# A nanobody against a Jatrophihabitans anti-sigma factor antagonist

The target was an anti-sigma factor antagonist from Jatrophihabitans.

Target sequence: MSSLSLSARRENGTAVLSLDGELDLATVPALRDTALAELGEPGTATLVLDLARLTFLDSTGIGCWIELRNHAEGAGKELALRAVPAAARRTVTIAGLAPVFGIDAS

Starting nanobody, numbered sequentially like the target: QVQLQESGGGLVQPGGSLRLSCAASGSISSFAIMGWYRQAPGKQRELVAAILNVRSTYYADSVKGRFTISRDNAKNTVYLQMNSLKPEDTAVYYCTAFRGFPGEEYWGQGTQVTVSS

Here is the predicted structure of the unmutated complex.
């Protein structure tokens, strides 16, 4: 059974959402709901996803990030990724989406 | 394995439209992300559009509002509707697909799009 723990903190106009665990079909709903709530806060201009403890990422997770980025852009806000682990970077790069998230290809 | 075949390219005048299609063989209907890249002469290949589903689509700024990506999983096909074409859109367009694991990415042979008077 996959699991994902989310913790949020806020620094002025930036919300930081830390992902600990696995991002896949089973855990995407929790991320989507939490991230949309953070993006909905009037004082939030940027949502940062901190991926330092992310241990698994598949295409449904990448799709969730695309959805969240589109939502943020439509609201005049920004989605950014931080501390992308090598495995996730490779997954995003092989999918051809590293430029979408500003990730250096490895 | 999986093969991707693009079609629909050609010569069109500025302001015109083209619809690119990418048909897949094998089990491509299980691919989570499909997309289109383009490469103009002397330039690096760039991502044009990508789709997981209707809510998870990406467009490069240079094509946003003019191009639409869509996906028909039942027909195992992805489309790129290209409207208001400009000379800057001239390139070879490549269909791409990603099945969800490193090393399971696929590319078509490309289809030429030429926008010229």

The structures and binding effects here are model predictions, and experiments might show something different.

## CDR2 and its neighbors

The first mutant changed binder Ile33 to Tyr, Arg55 to His and Tyr58 to Met, and the predicted effect was a large loss of affinity. In the starting design, Ile33 in CDR1 had rested against target Ser59, Ile62 and Leu97. In CDR2, Tyr58 had lain against target Arg69 and Val100, while Arg55 only grazed target Glu67 and Asn70. The mutant could not be placed reliably on the target, and no single change could be blamed.

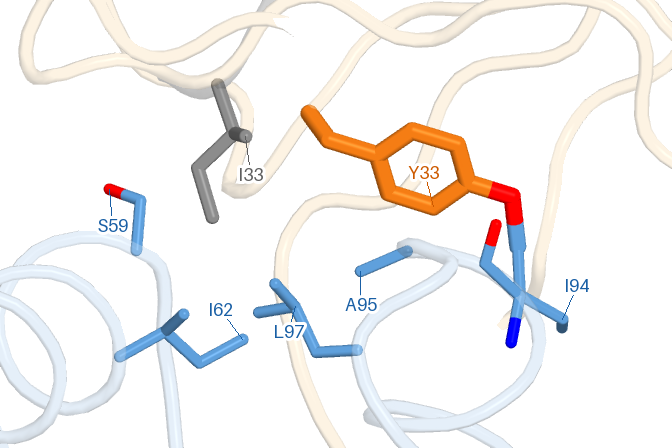
Binder Ile33 to Tyr near target Ser59, Ile62 and Leu97, with the old side chain in gray, the new one in orange and target residues in blue. Only one of the repeated predictions is pictured each time, with dashes for its possible hydrogen bonds; only those that persist from model to model count as bonds in the text.

For binder Leu52 to His, predicted binding was lower. This CDR2 leucine had sat against Gly63 in a target helix, and with histidine there was no dependable model of the complex. Glycine has no side chain, so it leaves a patch of helix that a greasy neighbor can cover. A polar ring was probably a poorer cover.

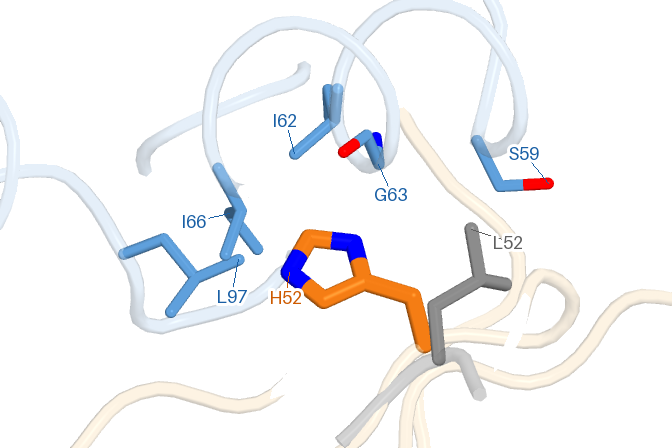
Binder Leu52 to His, laid onto the earlier design's pose, near target Ser59, Ile62, Gly63 and Ile66.

With Thr57 to Val, also in CDR2, the binder was predicted to bind far more strongly. Valine has nearly the shape of threonine, with a methyl in place of the hydroxyl, and it kept the hydrogen bond from the binder's backbone to target Asn70. Elsewhere, binder Lys64 no longer sat close to the like charge of target Arg69, and binder Pro102 left target Ile94. Easing that repulsion may have helped, though the contacts did not fully explain so large a gain. This mutant became the parent sequence.

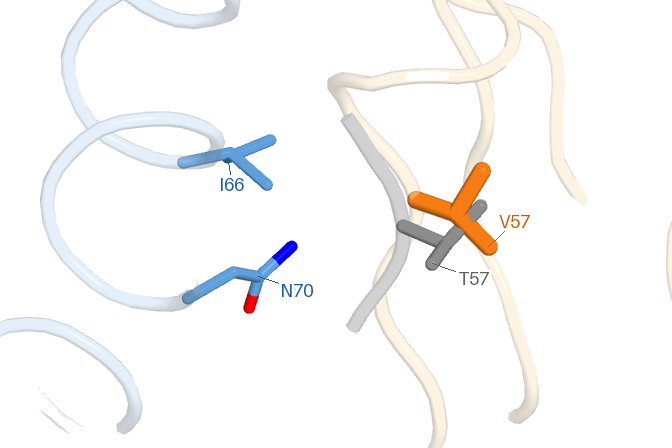
Binder Thr57 to Val beside target Ile66 and Asn70.

## The loops around target Ser59 and Gly63

The next mutant carried binder Phe31 to Trp, Leu52 to Trp and Arg99 to Lys, and its predicted affinity fell far below that of the parent sequence. Phe31 in CDR1 had covered target Leu25 and Thr60, and Leu52 had covered target Gly63. The backbones of both Phe31 and CDR3's Arg99 had hydrogen-bonded to target Ser59. No trustworthy pose remained. Two bulky indoles together may have crowded this stretch, but their effects could not be separated from the lysine's.

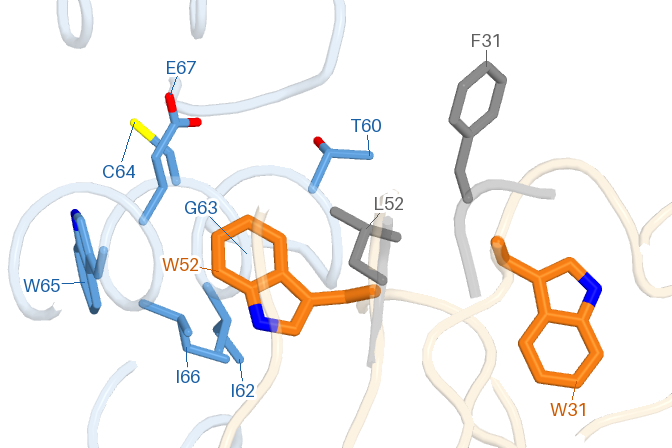
Binder Leu52 to Trp and Phe31 to Trp, laid onto the earlier design's pose, near target Thr60, Gly63, Cys64 and Ile66.

Consider binder Ser56 to Val, which greatly worsened predicted binding. The serine, in CDR2, had nestled against target Gly63 and Ile66 and hydrogen-bonded to the backbone of Gly63. Valine, which has no hydroxyl, made no lasting contact, and the pose shifted. Binder Phe31 left target Leu25 and Thr60, while binder Ile33 moved from target Ser59 to Ile94. The small polar side chain seemed to help hold the whole nanobody in register.

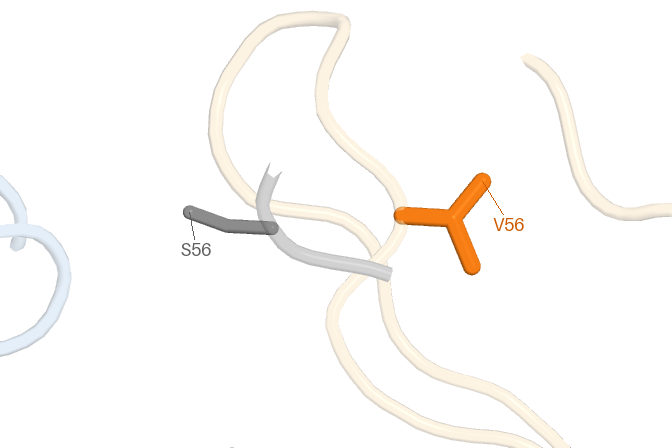
Binder Ser56 to Val, with the old binder laid onto the new pose and no target residue close enough to be drawn.

Binder Leu52 to Gly came out as strongly affinity-reducing in the predictions. It removed the side chain that had covered target Gly63, and the model found no convincing way to seat the binder. Glycine facing glycine probably left a gap, and it may also have loosened CDR2.

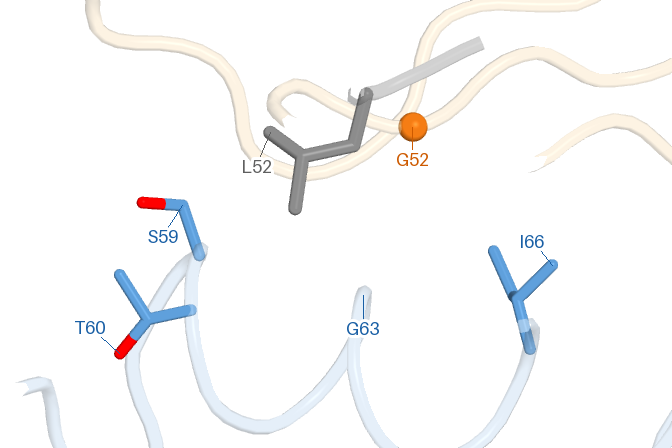
Binder Leu52 to Gly near target Ser59, Thr60, Gly63 and Ile66.

For binder Ser56 to Tyr, Phe98 to Leu and Glu105 to Ile together, computed binding was much lower. Ser56 had supplied its hydrogen bond to target Gly63. In CDR3, Phe98 had filled a largely hydrophobic patch of target Ile62, Thr91, Ile94 and Ala95, and Glu105 had leaned on Ile94. The mutant had no reliable pose, and the damage could have come from either side of the interface.

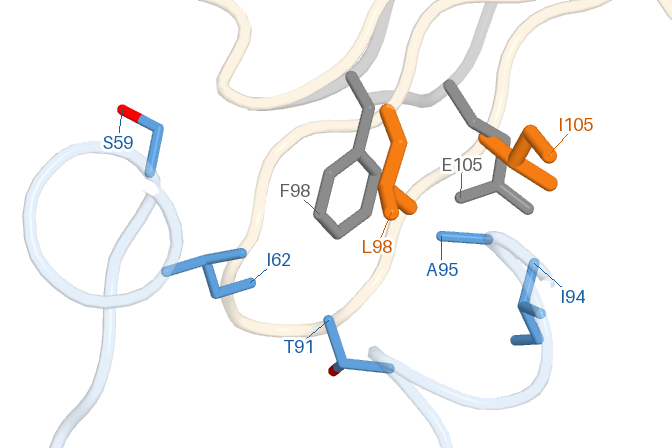
Binder Phe98 to Leu and Glu105 to Ile near target Ile62, Thr91, Ile94 and Ala95.

The mutant with binder Gly100 to Pro was predicted to bind far less strongly than the parent sequence. This CDR3 glycine had only brushed target Leu57, Asp58, Ser59 and Thr91, yet with proline the complex could not be modelled with any certainty. Glycine permits backbone angles that other residues resist, and the loop may have needed them to present neighboring Arg99 to target Ser59.

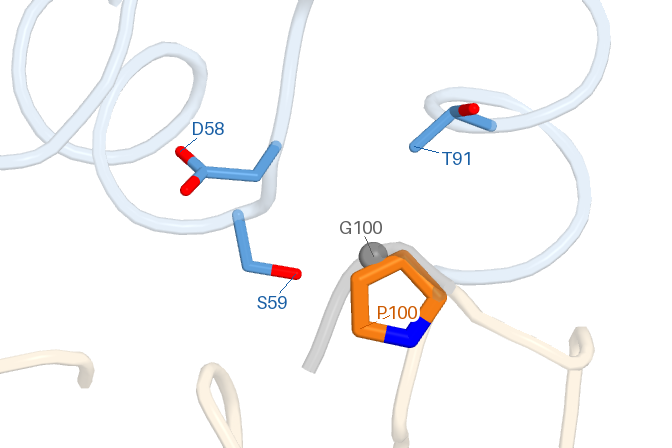
Binder Gly100 to Pro near target Asp58, Ser59 and Thr91.

## CDR1 and the CDR3 loop

With binder Phe31 to Leu, predicted affinity increased. Leucine touched the same target residues, Leu25 and Thr60, and kept the backbone hydrogen bond to target Ser59. A smaller, more adaptable hydrophobe may have fitted more comfortably, but the unchanged contacts offered no clear explanation. The change was carried forward, giving a parent sequence with Leu31 and Val57.

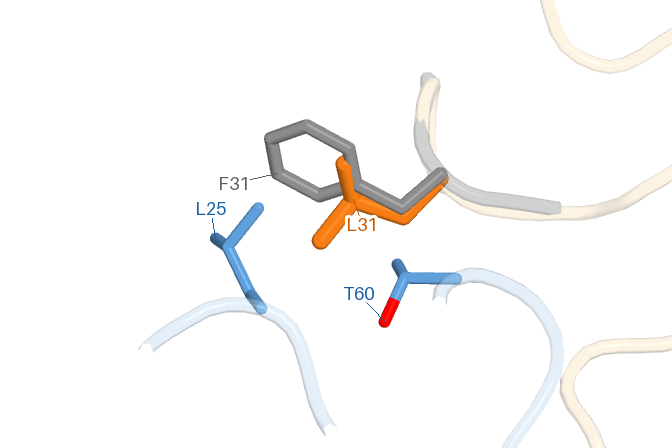
Binder Phe31 to Leu beside target Leu25 and Thr60.

Next came binder Leu52 to Phe, Phe98 to Leu and Pro102 to Thr, a combination that sharply worsened predicted binding. Leu52 had covered target Gly63, Phe98 had occupied the patch around target Ile94, and Pro102 had no regular partner. No credible pose was found. Phe98 to Leu had now appeared in two such mutants, which suggested that the ring mattered, although other changes accompanied it both times.

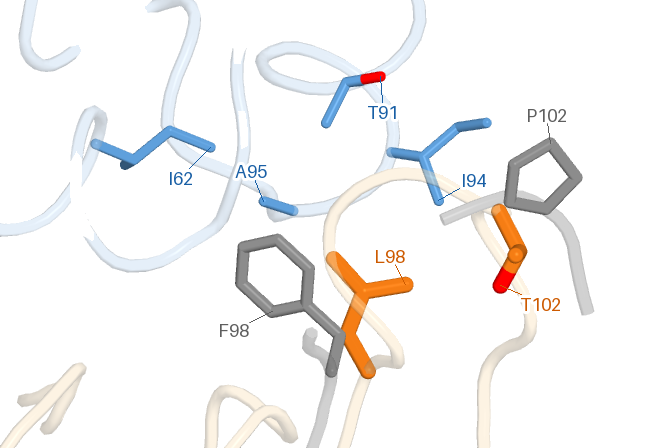
Binder Phe98 to Leu and Pro102 to Thr, with target Ile62, Thr91, Ile94 and Ala95.

On its own, binder Pro102 to Thr was predicted to be affinity-reducing. Neither residue held a consistent contact with the target, so the effect appeared to be indirect. Binder Phe98 gained a contact with target Ser59, but the backbone of binder Arg99 lost its hydrogen bonds to that serine. Tyr37, in the binder's framework, also lost its bond to the backbone of target Ala95. The rigid proline probably helped keep CDR3 in shape.

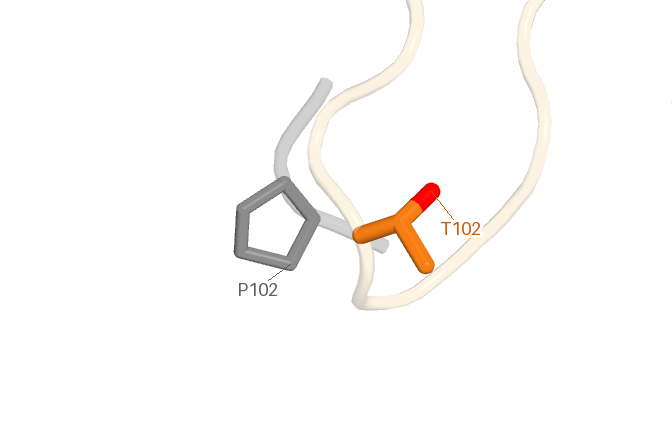
Binder Pro102 to Thr, with no target residue close enough to be drawn.

## Facing the target helices at Gly63 and Ile94

For binder Leu52 to Phe, Val57 to Ile and Glu105 to Lys, predicted binding was higher. Phe52 still covered target Gly63 and now reached Thr60 as well, as a broad, flat ring might. Ile57 kept the backbone hydrogen bond to target Asn70. Lys105 stayed against target Ile94 and added a hydrogen bond to its backbone, something a lysine amine can donate and a charged glutamate cannot. Binder Tyr37 lost a bond to the backbone of target Gly96. Credit could not be divided among the changes, and all three entered the parent sequence.

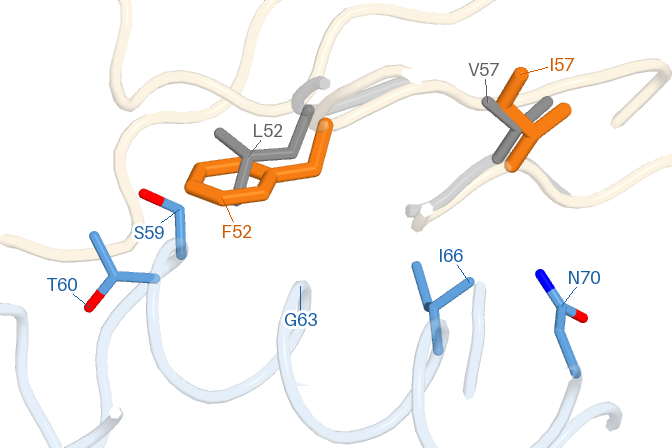
Binder Leu52 to Phe and Val57 to Ile near target Thr60, Gly63, Ile66 and Asn70.

A mutant with binder Leu31 to Ser, Phe52 to Trp and Ile57 to Val was predicted to bind about as strongly as the parent sequence. Ser31 gave up the contacts with target Leu25 and Thr60 but kept the backbone bond to Ser59. Trp52 covered target Thr60 and Gly63 as phenylalanine had, and Val57 still bonded to target Asn70. Tryptophan could therefore fit at position 52, at least in this company, though gains and losses may have cancelled. The parent sequence stayed as it was.

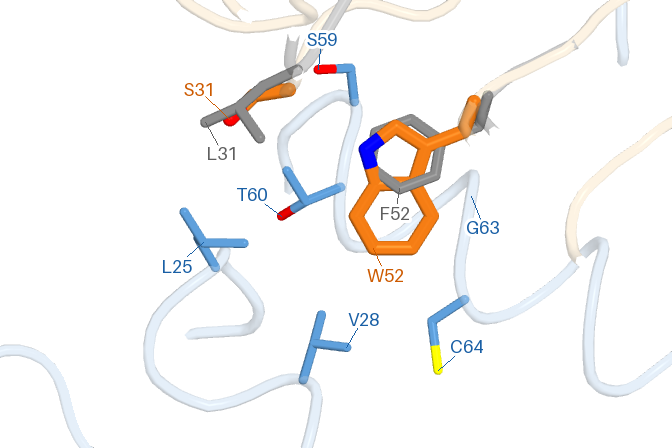
Binder Phe52 to Trp and Leu31 to Ser near target Leu25, Ser59, Thr60 and Gly63.

With binder Phe52 to Trp, Phe98 to Trp and Phe101 to Trp, modelled affinity decreased steeply. This time Trp52 left target Thr60, kept Gly63, reached Ile62, Ile66 and Leu97, and hydrogen-bonded to the backbone of Ser59. Trp98 added target Ile62 to the old contacts with Thr91, Ile94 and Ala95, while Trp101 only skimmed target Phe56, on which Phe101 had rested. Binder Leu31 lost target Leu25, binder Ser56 lost target Ile66, and binder Lys64 again neared target Arg69. The larger rings appeared to make their new contacts at the expense of the surrounding fit.

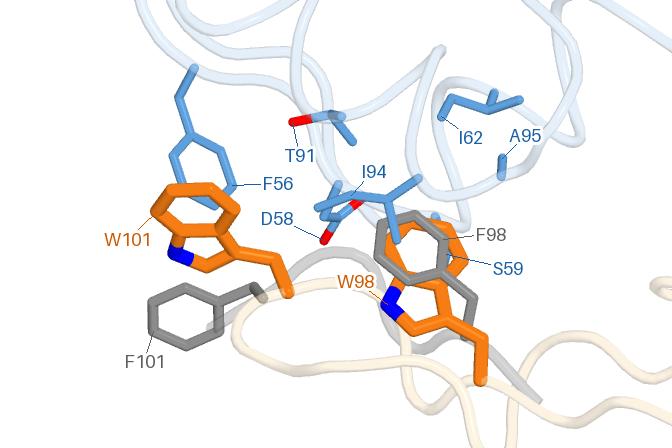
Binder Phe98 to Trp and Phe101 to Trp near target Phe56, Ile62, Thr91, Ile94 and Ala95.

Binder Ser56 to Tyr, taken alone, greatly worsened predicted binding. The serine's snug position against target Gly63 and Ile66 gave way to a complex with no dependable pose. Tyrosine has a hydroxyl too, but at the far end of a large ring. Together with the valine result, this suggested that the site needed both small size and a hydrogen-bond donor close to the backbone.

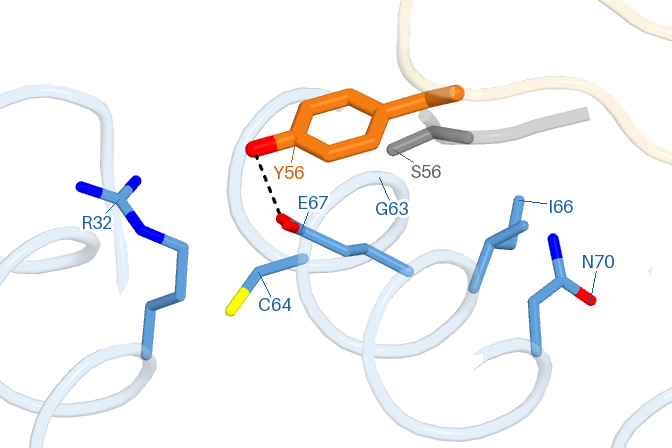
Binder Ser56 to Tyr near target Gly63, Ile66, Glu67 and Asn70.

## The target surface from Asp58 to Gly63

The prediction for binder Gly100 to Phe was reduced affinity. Where glycine had hardly met the target, the ring lay against target Asp58 and Ser59. Contacts moved elsewhere too: binder Tyr37 lost its bond to target Ala95, and binder Leu47 and Tyr58 left target Leu97, although binder Ile33 picked it up. As with proline, replacing the glycine probably disturbed the loop, and a greasy ring was an unlikely partner for these polar residues.

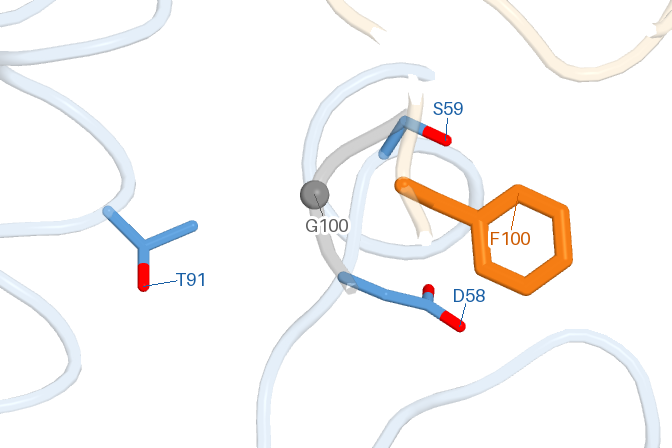
Binder Gly100 to Phe near target Asp58, Ser59 and Thr91.

For binder Phe52 to Asp, predicted binding was far lower. The ring had spanned target Thr60 and Gly63, and without it the binder could not be placed with any assurance. Aspartate is short and costly to bury. Like the histidine and glycine mutants, it pointed to a need for a sizeable hydrophobic side chain here.

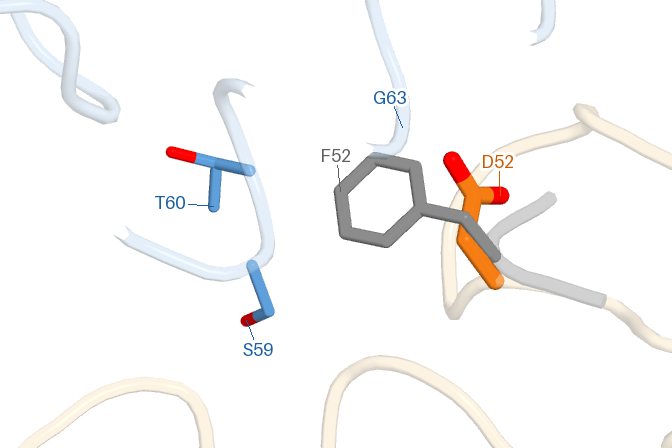
Binder Phe52 to Asp near target Ser59, Thr60 and Gly63.

The mutant combining binder Ile57 to Asp, Gly100 to Asp and Phe101 to Tyr was expected to bind less strongly than the parent sequence. Asp57 retained the backbone bond to target Asn70. Asp100 touched target Asp58 and Ser59 and hydrogen-bonded to the serine, but it brought its negative charge close to that of Asp58. Tyr101 lost hold of target Phe56. Binder Phe52 spread onto target Ile62, Ile66 and Leu97, while binder Leu31 let go of target Leu25, Ser59 and Thr60. The repulsion and lost packing plausibly outweighed the new bonds, though no change was isolated.

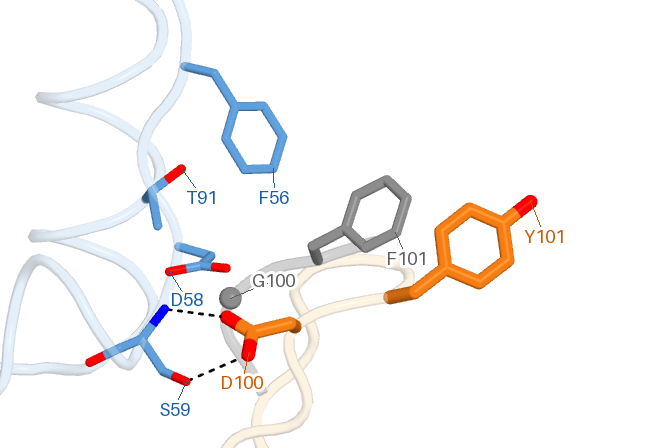
Binder Gly100 to Asp and Phe101 to Tyr near target Phe56, Asp58, Ser59 and Thr91.

## What this target wants from a binder

The best design differed from the start by Phe31 to Leu, Leu52 to Phe, Thr57 to Ile and Glu105 to Lys. It was predicted to bind far better than the starting nanobody, with a confidently modelled interface.

Final sequence: QVQLQESGGGLVQPGGSLRLSCAASGSISSLAIMGWYRQAPGKQRELVAAIFNVRSIYYADSVKGRFTISRDNAKNTVYLQMNSLKPEDTAVYYCTAFRGFPGEKYWGQGTQVTVSS

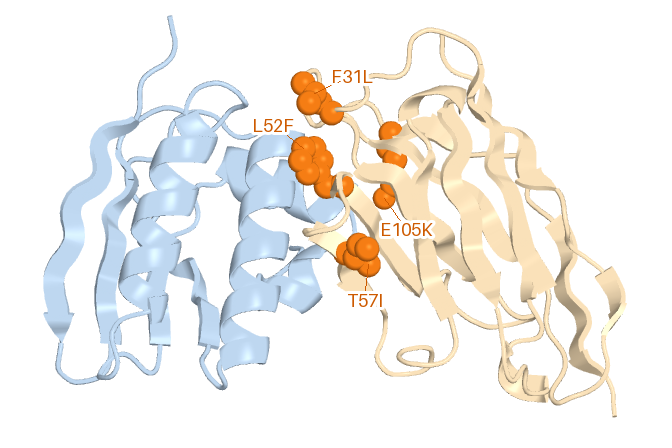
The whole final complex, with the target in pale blue, the binder in pale orange and the side chains that differ from the start as orange spheres.

Along the target helix carrying Gly63, the predictions favored a large hydrophobe at binder position 52, with phenylalanine in the best design, and a small serine at 56 bonded to the target backbone. At binder position 57 they favored valine or isoleucine, although the bond to target Asn70 came from the main chain. Leucine was preferred to phenylalanine at binder position 31, over target Leu25 and Thr60. Binder Ile33 rested against target Ser59 and Ile62, and binder Arg55 formed a salt bridge with target Glu67.

On the CDR3 side, the favored design kept Phe98 against target Thr91, Ile94 and Ala95, and Phe101 against target Phe56, with Lys105 bonded to the backbone of target Ile94. Binder Gly100 and Pro102 made little contact but seemed to shape the loop that brought Arg99 to target Ser59. Binder Tyr37 bonded to target Ala95, while binder Leu47 and Tyr58 covered target Leu97.

The predictions argued against small or polar residues at binder position 52, larger ones at 56, and replacing Gly100 or Pro102. More tentatively, they disfavored shrinking Phe98, adding several tryptophans at once and placing a negative charge beside target Asp58. Extra contacts tended to pay off only when the surrounding fit was largely preserved.